Biochemist: What is the target, and where does the binder sit?

Structural biologist: It is a bacterial transposase IS4-like domain-containing protein, possibly just one domain of it. The site spans helix, strand and loop residues, mixing aromatic and aliphatic side chains with positive charges.

Biochemist: The target sequence is: MIKKICLTTRDGKRVVGCKIVVTSVFETDIENIWCKIQDIDTLREICKPKASFISYDDVPSVWKEGETFCFKLFLHRFIPIGKHTISIIKIDKKSREIVSNEYNKRVTIWNHYIQMEKIAENVTRYTDSIELHAGYLTQFAAWWALKFYKHRQKKWQEII

The starting design, an 81-residue minibinder, is: QEELREELREQLEALRRNDISLPDFARFIRRFLRENGGGKAAFARFLREFPDVYDEVFGDDEEADFRLTAVFWRFIERLDQ

Here is the predicted structure of the unmutated complex.
């Protein structure tokens, strides 16, 4: 489901964006998926083929709170988006939350919130929440994002 | 617009059946843009109606997702120049 929301740009401007939320229940221990998500290669694996993230140079193998990562982004293997930036705002093992802010030339706001919750010993609830703005493309980007995060969560099933 | 949604459905159904080509669908988009003031605003109006109709016709179809995204990307590149 896609909902309209108000967002504030970096320069303080109020804009209309979209919020999407996608949730799955995985038959895996929460520590397994929490550890896997720390690996940047996990991003590449769960995004194929809808999105491909190509490193510009040697990058660390894991995400780190407070750091910014840049990739060459392609959609559907061949559509070049250009430079895509991911800033890791929060990695909190206590609450099992990861917060990142992403952007590229066409998408000015892509705030990504990941939450994991232990339901039982080998049952984990996993949620992707995205707030986004892409100017005149916002509603189209939200539609694509909904399909994309459903895809990512299906791909998670293949590696957990 | 109800008229756009109806026309869009007809075009997407024809595309799914291979009764029209991707270039034919692109010509439909260009006609819509011409008739609705052109530019980013017209394309945004088109894209507002597109998702629901597309999902009704194609559902979850990776190949169609790629093909239609590629078409729209060319319009986006031209509009952003």

How are its mutants judged?

Structural biologist: Each is compared with the parent, the best design so far. All structures and effects on binding here come from computation, not from laboratory measurement.

Biochemist: Binder K40, in helix 3, rests on target Y136, and T69, in helix 4, on target H76 and I79. Would K to W at position 40 with T to Q at position 69 make the binder better?

Structural biologist: Probably not; it is predicted to be far worse. W40 adds target L137, but Q69 loses I79, and binder F66 and D80 lose contacts too. The larger side chains may disturb the fit.

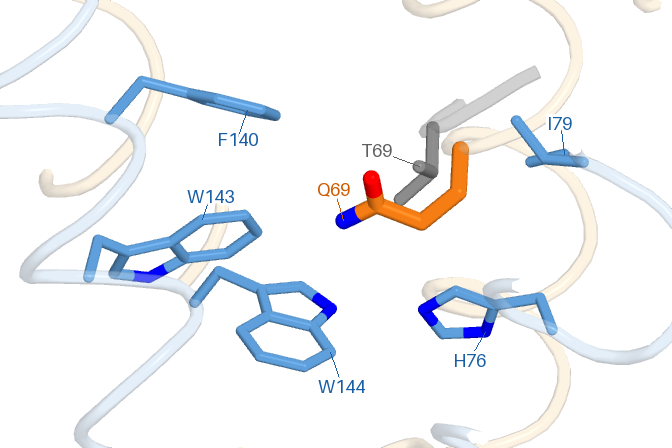
T to Q at position 69 near target H76, I79 and W143, with the old side chain gray, the new one orange and target residues blue. Only one of the repeated predictions is pictured each time, with dashes for its possible hydrogen bonds; the description keeps to bonds found in a majority of the models.

Biochemist: In helix 3, P51 lies against target W143. Where does P to E at position 51, with K to L at position 40 beside target Y136, land relative to the parent?

Structural biologist: Far below it, as modelled. L40 trades Y136 for target L137, and E51 hydrogen-bonds to target Q139 and the F140 backbone. The binder shifts and loses contacts with target F78 and I81, which may outweigh the new bonds.

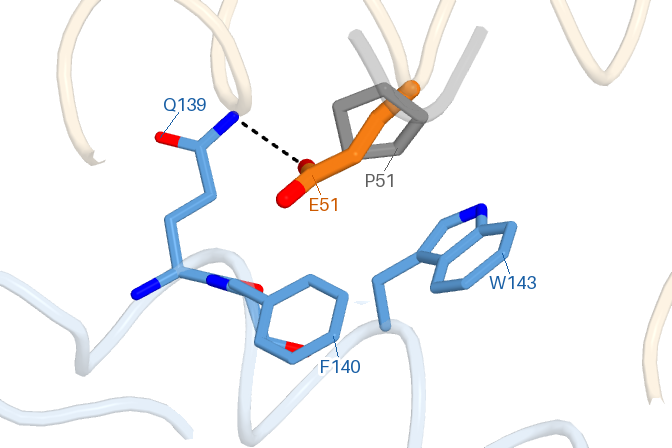
P to E at position 51, with target Q139, F140 and W143.

Biochemist: D80, in helix 4, forms a salt bridge with target R106 and a hydrogen bond with Y136, the ring that binder K40 touches. Does K to I at position 40 with D to Q at position 80 hold the target more firmly?

Structural biologist: No, less firmly, by prediction. I40 still meets Y136, but Q80 has only a hydrogen bond to R106. Losing the charge pair is a plausible cost.

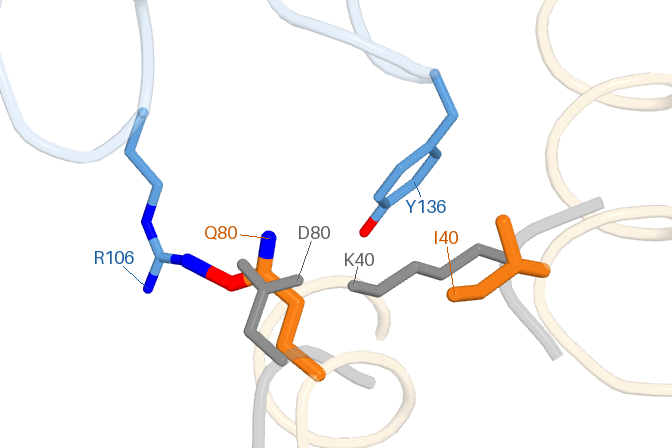
D to Q at position 80 and K to I at position 40, with target R106 and Y136.

Biochemist: A44 in helix 3 grazes target Y136, and A70 in helix 4 grazes target I79. Say whether A to V at position 44 with A to E at position 70 raises binding.

Structural biologist: It doesn't; predicted binding is about flat, so the parent stays. V44 settles against Y136, E70 remains peripheral, and binder I76 loses target R106. Small gains and losses may cancel.

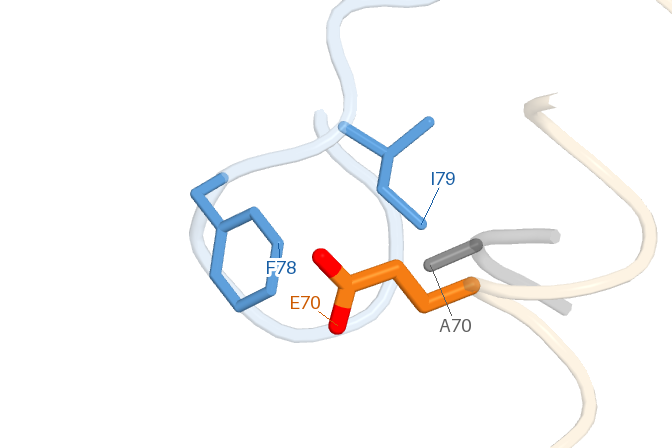
A to E at position 70, with target F78 and I79.

Biochemist: Like A44, L79 in helix 4 only brushes target Y136. Would A to K at position 44 with L to N at position 79 improve the binder?

Structural biologist: Probably not; the prediction looks worse. K44 lies on Y136, while N79 has no lasting contact. The binder shifts, gaining contacts through W73 but breaking the salt bridge from its D65 to target K50, perhaps a poor exchange.

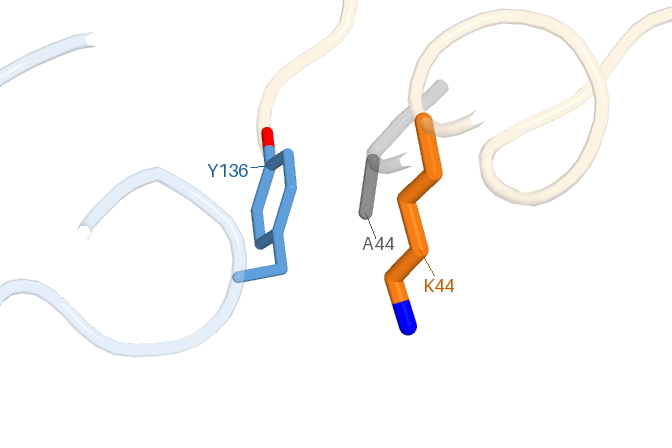
A to K at position 44, with target Y136.

Biochemist: F43 in helix 3 skims target Y136, and I76 in helix 4 presses on target R106 and L137. Where does F to R at position 43 with I to G at position 76 land?

Structural biologist: Far below the parent in the prediction. The binder cannot be placed reliably, so its contacts are unknown. Glycine removes a hydrophobic side chain and tends to weaken helices, and arginine may disrupt the binder's own packing.

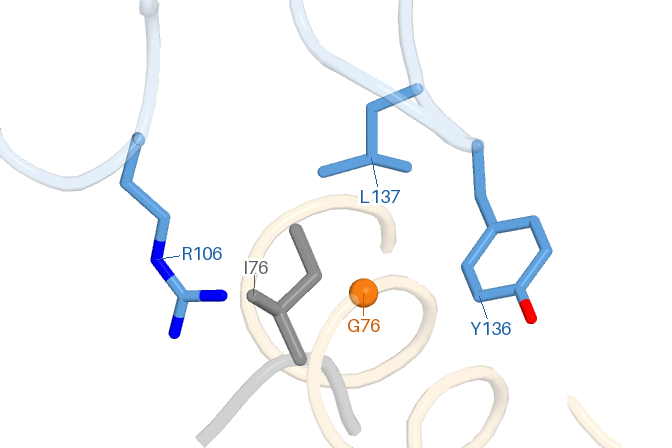
I to G at position 76, with target R106, Y136 and L137.

Biochemist: L47 meets target F140, a helical turn from F43 and its faint contact with target Y136. I'm curious whether F to A at position 43 with L to A at position 47 gives a firmer hold.

Structural biologist: No, a much weaker one is expected. Neither alanine keeps a steady contact, and the binder moves. Bulk here probably supports both helix 3 and the interface.

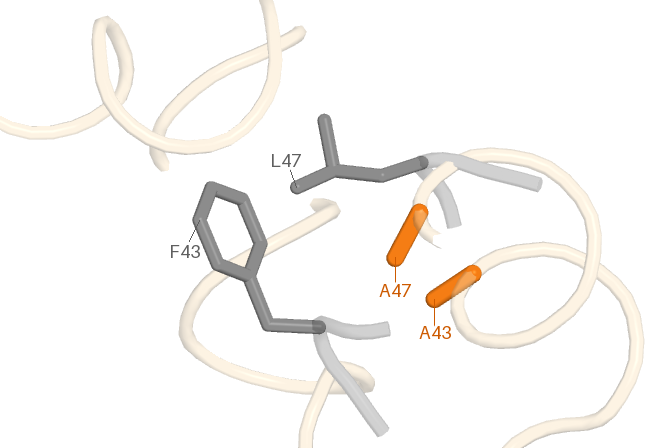
L to A at position 47 and F to A at position 43, with the old binder laid onto the new pose.

Biochemist: Binder I76 touches target R106 and L137, while neighbouring E77 hardly reaches R106. Say whether I to T at position 76 with E to Y at position 77 raises binding.

Structural biologist: It doesn't; it lowers predicted binding. T76 keeps L137 and hydrogen-bonds to R106, and Y77 leans on R106. However, binder W73 changes partners and D80 loses its bond to target Y136. Threonine may be too small and polar here.

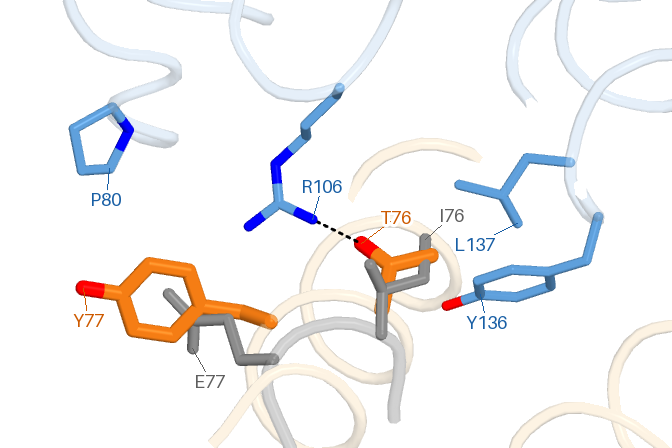
I to T at position 76 and E to Y at position 77, with target P80, R106, Y136 and L137.

Biochemist: Binder F43 and L79 both make only glancing contact with target Y136. Would F to Y at position 43 with L to I at position 79 help?

Structural biologist: Probably not; it is computed to be worse. Both new residues still just graze Y136, so the contacts don't explain the drop.

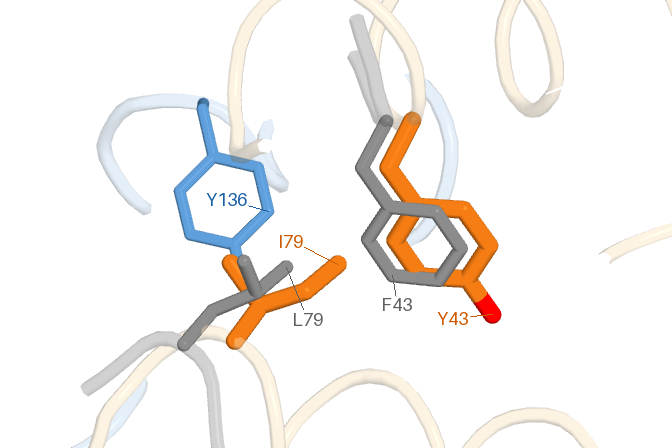
L to I at position 79 and F to Y at position 43, with target Y136.

Biochemist: In helix 4, E62 rests against target K50, while L79 skirts target Y136. Where does E to Y at position 62 with L to Y at position 79 land?

Structural biologist: Below the parent, as modelled. Y62 keeps K50 and adds target H151, Y79 stays marginal, and binder D80 loses its bond to Y136. Removing an acid beside a lysine may cost more than the ring supplies.

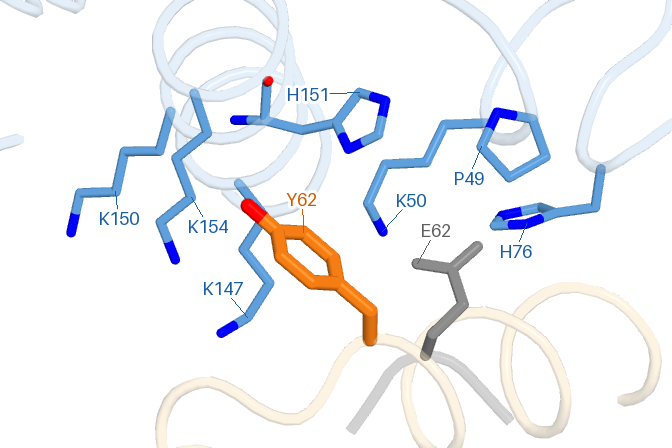
E to Y at position 62, with target K50, K147, H151 and K154.

Biochemist: Binder P51 touches target W143, and D65 in helix 4 forms salt bridges with target K50 and K147. Does P to A at position 51 with D to E at position 65 hold the target more firmly?

Structural biologist: Yes, more firmly by prediction, and this mutant becomes the parent. A51 stays against W143 and adds a backbone hydrogen bond to it. E65 keeps the K50 bridge and exchanges K147 for packing on target H76. Longer reach may help, as may removing a helical proline.

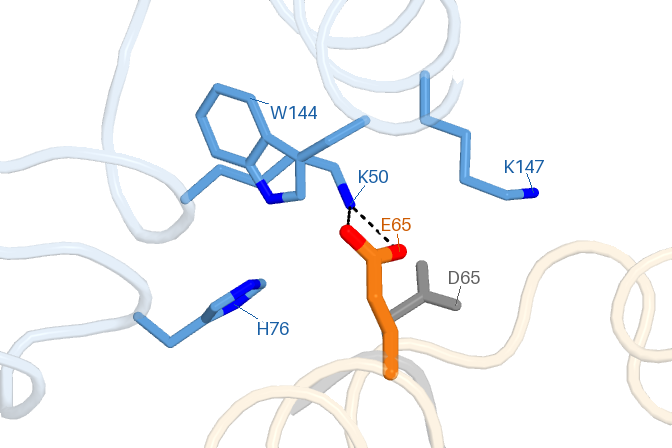
D to E at position 65, with target K50, H76, W144 and K147.

Biochemist: In helix 4, F72 contacts target F140, and I76 contacts target R106 and L137. Say whether F to V at position 72 with I to L at position 76 raises binding.

Structural biologist: It doesn't; computed binding falls. V72 keeps F140, and L76 keeps L137 while making a backbone hydrogen bond to R106. Binder E65 loses target H76, and E62 loses the salt bridge to target K50 that it has in this parent. The altered shapes may seat helix 4 less well.

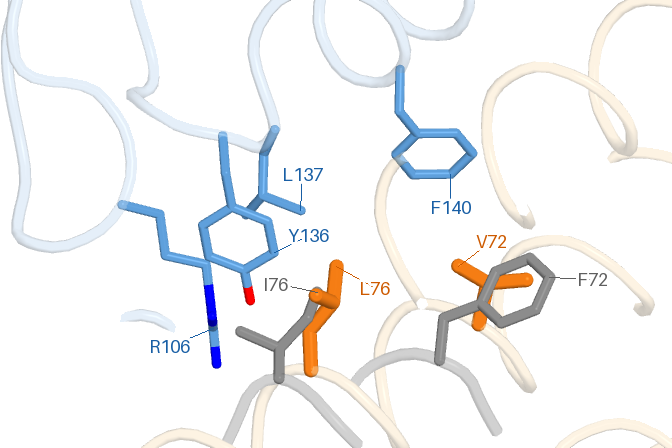
I to L at position 76 and F to V at position 72, with target R106, L137 and F140.

Biochemist: Back in helix 3, K40 lies on target Y136 and L47 on target F140. Would K to L at position 40 with L to Y at position 47 be better?

Structural biologist: Probably not; it looks far worse in the prediction. L40 again moves to target L137, and Y47 spreads across target Q139, F140 and W143. The binder shifts, breaking the hydrogen bond from its D55 to W143. The added contacts seem to displace useful ones.

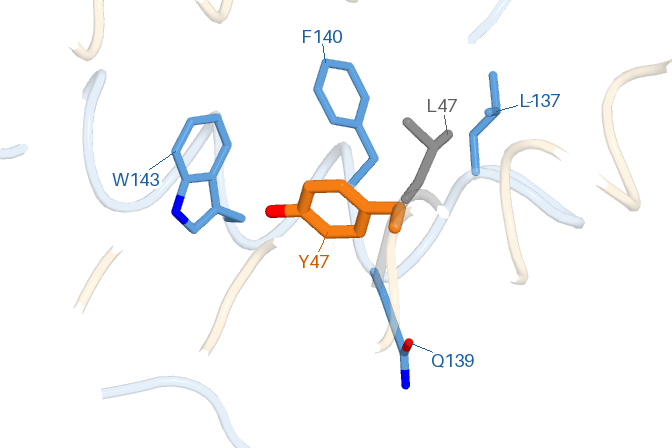
L to Y at position 47, with target L137, Q139, F140 and W143.

Biochemist: Binder E65 meets target K50 and H76. Where does E to D at position 65 land, together with K to M at position 40 against target Y136?

Structural biologist: Far below the parent, by prediction. D65 keeps the K50 bridge but loses H76, M40 adds target L137, and binder D80 loses its bond to Y136. Every hydrophobic replacement of K40 accompanies a decline, suggesting that lysine suits this spot, though none comes alone.

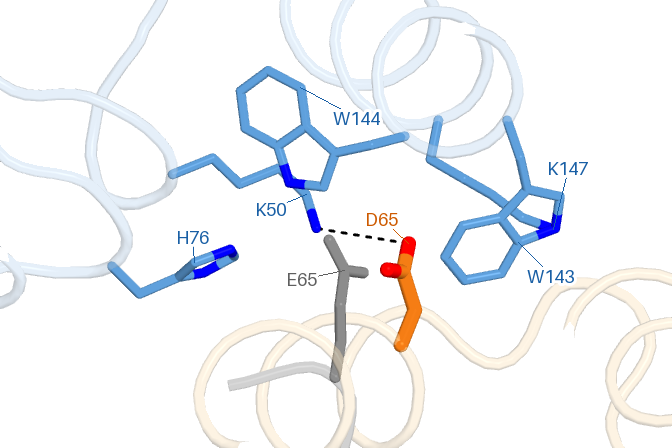
E to D at position 65, with target K50, H76, W144 and K147.

Biochemist: D60, in the loop between helices 3 and 4, pairs with target K154, and I76 sits on target R106 and L137. I'm curious whether D to Y at position 60 with I to R at position 76 tightens the hold.

Structural biologist: No, the expected hold is much looser. Y60 only brushes target H151 and K154. R76 keeps both contacts but brings its positive charge close to R106. Repulsion and the lost salt bridge could each contribute.

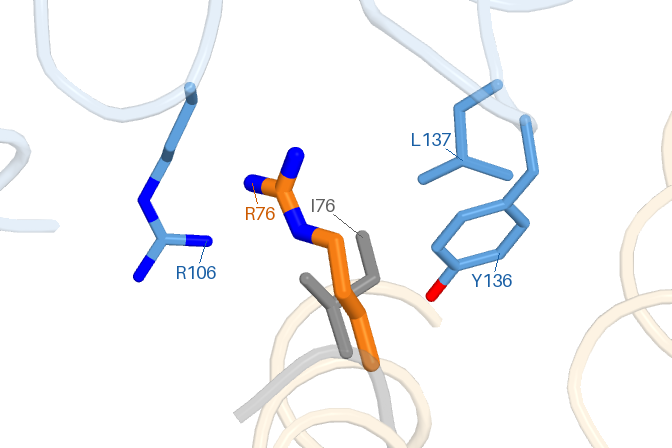
I to R at position 76, with target R106, Y136 and L137.

Biochemist: In helix 3, A51 touches and hydrogen-bonds to target W143, and Y54 lies against target W143 and K147. Say whether A to P at position 51 with Y to F at position 54 raises binding.

Structural biologist: It doesn't; modelled binding is roughly level, and the parent stays. P51 loses the backbone bond but still touches W143, and F54 keeps both partners. That bond and the tyrosine hydroxyl seem dispensable, hinting that binder E65 matters more than A51 in the earlier gain.

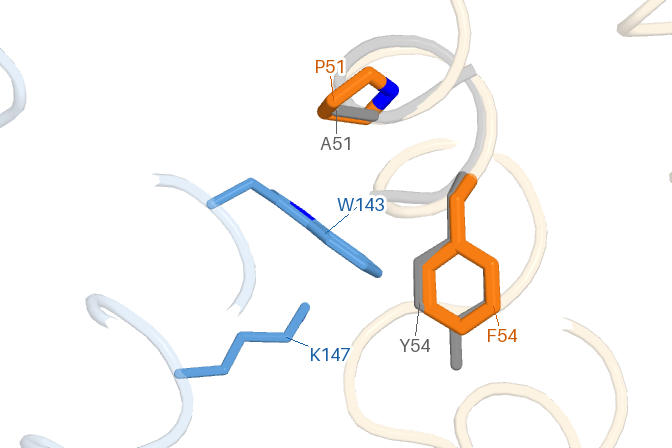
Y to F at position 54 and A to P at position 51, with target W143 and K147.

Biochemist: In helix 4, T69 touches target H76 and I79, and F72 touches target F140. Would T to V at position 69 with F to L at position 72 make the binder better?

Structural biologist: Probably, yes; it is predicted to improve and becomes the parent. V69 keeps H76 and trades I79 for target W143, while L72 holds F140. Binder E62 loses its salt bridge to target K50, and F66 loses I79. Valine puts a methyl where threonine has a hydroxyl, which may suit these aromatic surroundings, but either replacement could be responsible.

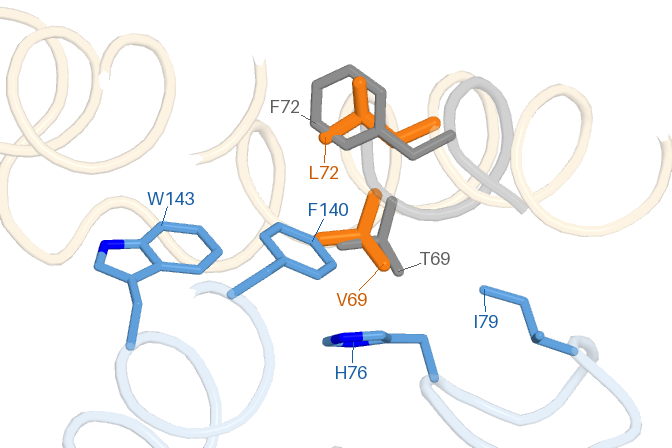
T to V at position 69 and F to L at position 72, with target H76, I79, F140 and W143.

Biochemist: Near the end of helix 4, L79 grazes target Y136, and D80 bonds with target R106 and Y136. Where does L to W at position 79 with D to I at position 80 land?

Structural biologist: Below the parent, as computed. W79 remains peripheral, and I80 rests on R106 with neither the salt bridge nor the hydrogen bond. As with glutamine there, the missing carboxylate is a likely cost.

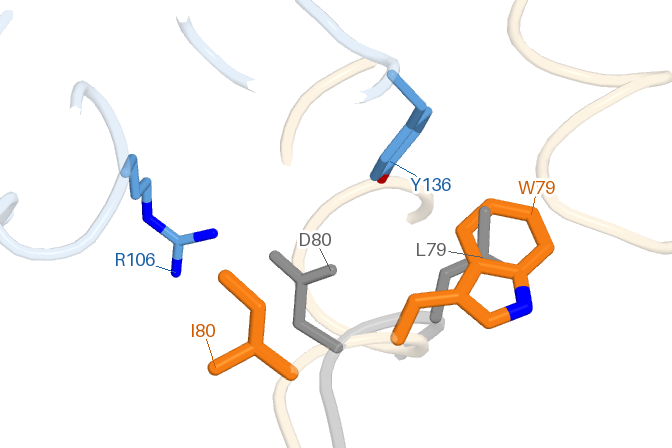
D to I at position 80 and L to W at position 79, with target R106 and Y136.

Biochemist: Which design is best overall?

Structural biologist: The one carrying P to A at position 51, D to E at position 65, T to V at position 69 and F to L at position 72. It is predicted to be far better than the start, with a confidently modelled interface.

Its sequence is: QEELREELREQLEALRRNDISLPDFARFIRRFLRENGGGKAAFARFLREFADVYDEVFGDDEEAEFRLVAVLWRFIERLDQ

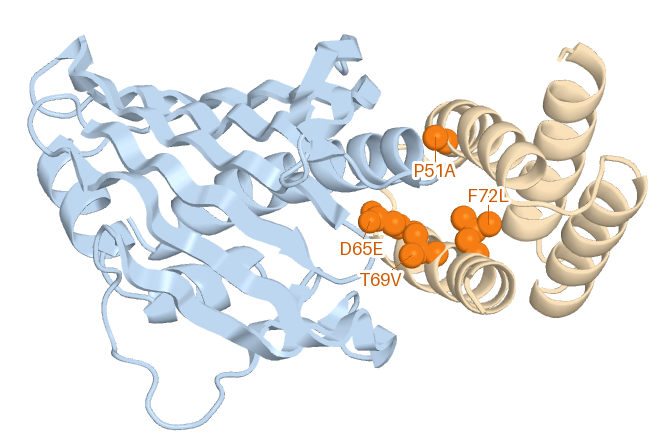
The whole final complex, with the target pale blue, the binder pale orange and side chains that differ from the start as orange spheres.

Biochemist: So what does this target want from a binder?

Structural biologist: The predictions favor a hydrophobic centre flanked by acids. Binder L47, F50, A51, Y54, V69 and L72 cover target F140 and W143, with either tyrosine or phenylalanine plausible at 54. Binder F66 and W73 lay rings on the target's stretch from H76 to I81, and binder I76 meets target L137.

Around that centre, they favor acids at binder positions 55 and 60 for target K147, glutamate at 65 for target K50 and W144, and aspartate at 80 for target R106 and Y136. Binder K40 and E62 also look worth keeping.

They disfavor hydrophobic residues at 40, stripping bulk from 43 and 47, removing interface acids, and replacing I76, especially with glycine or arginine. Changes at peripheral position 79 show no benefit. Because the replacements come in pairs, each single-position preference remains an inference.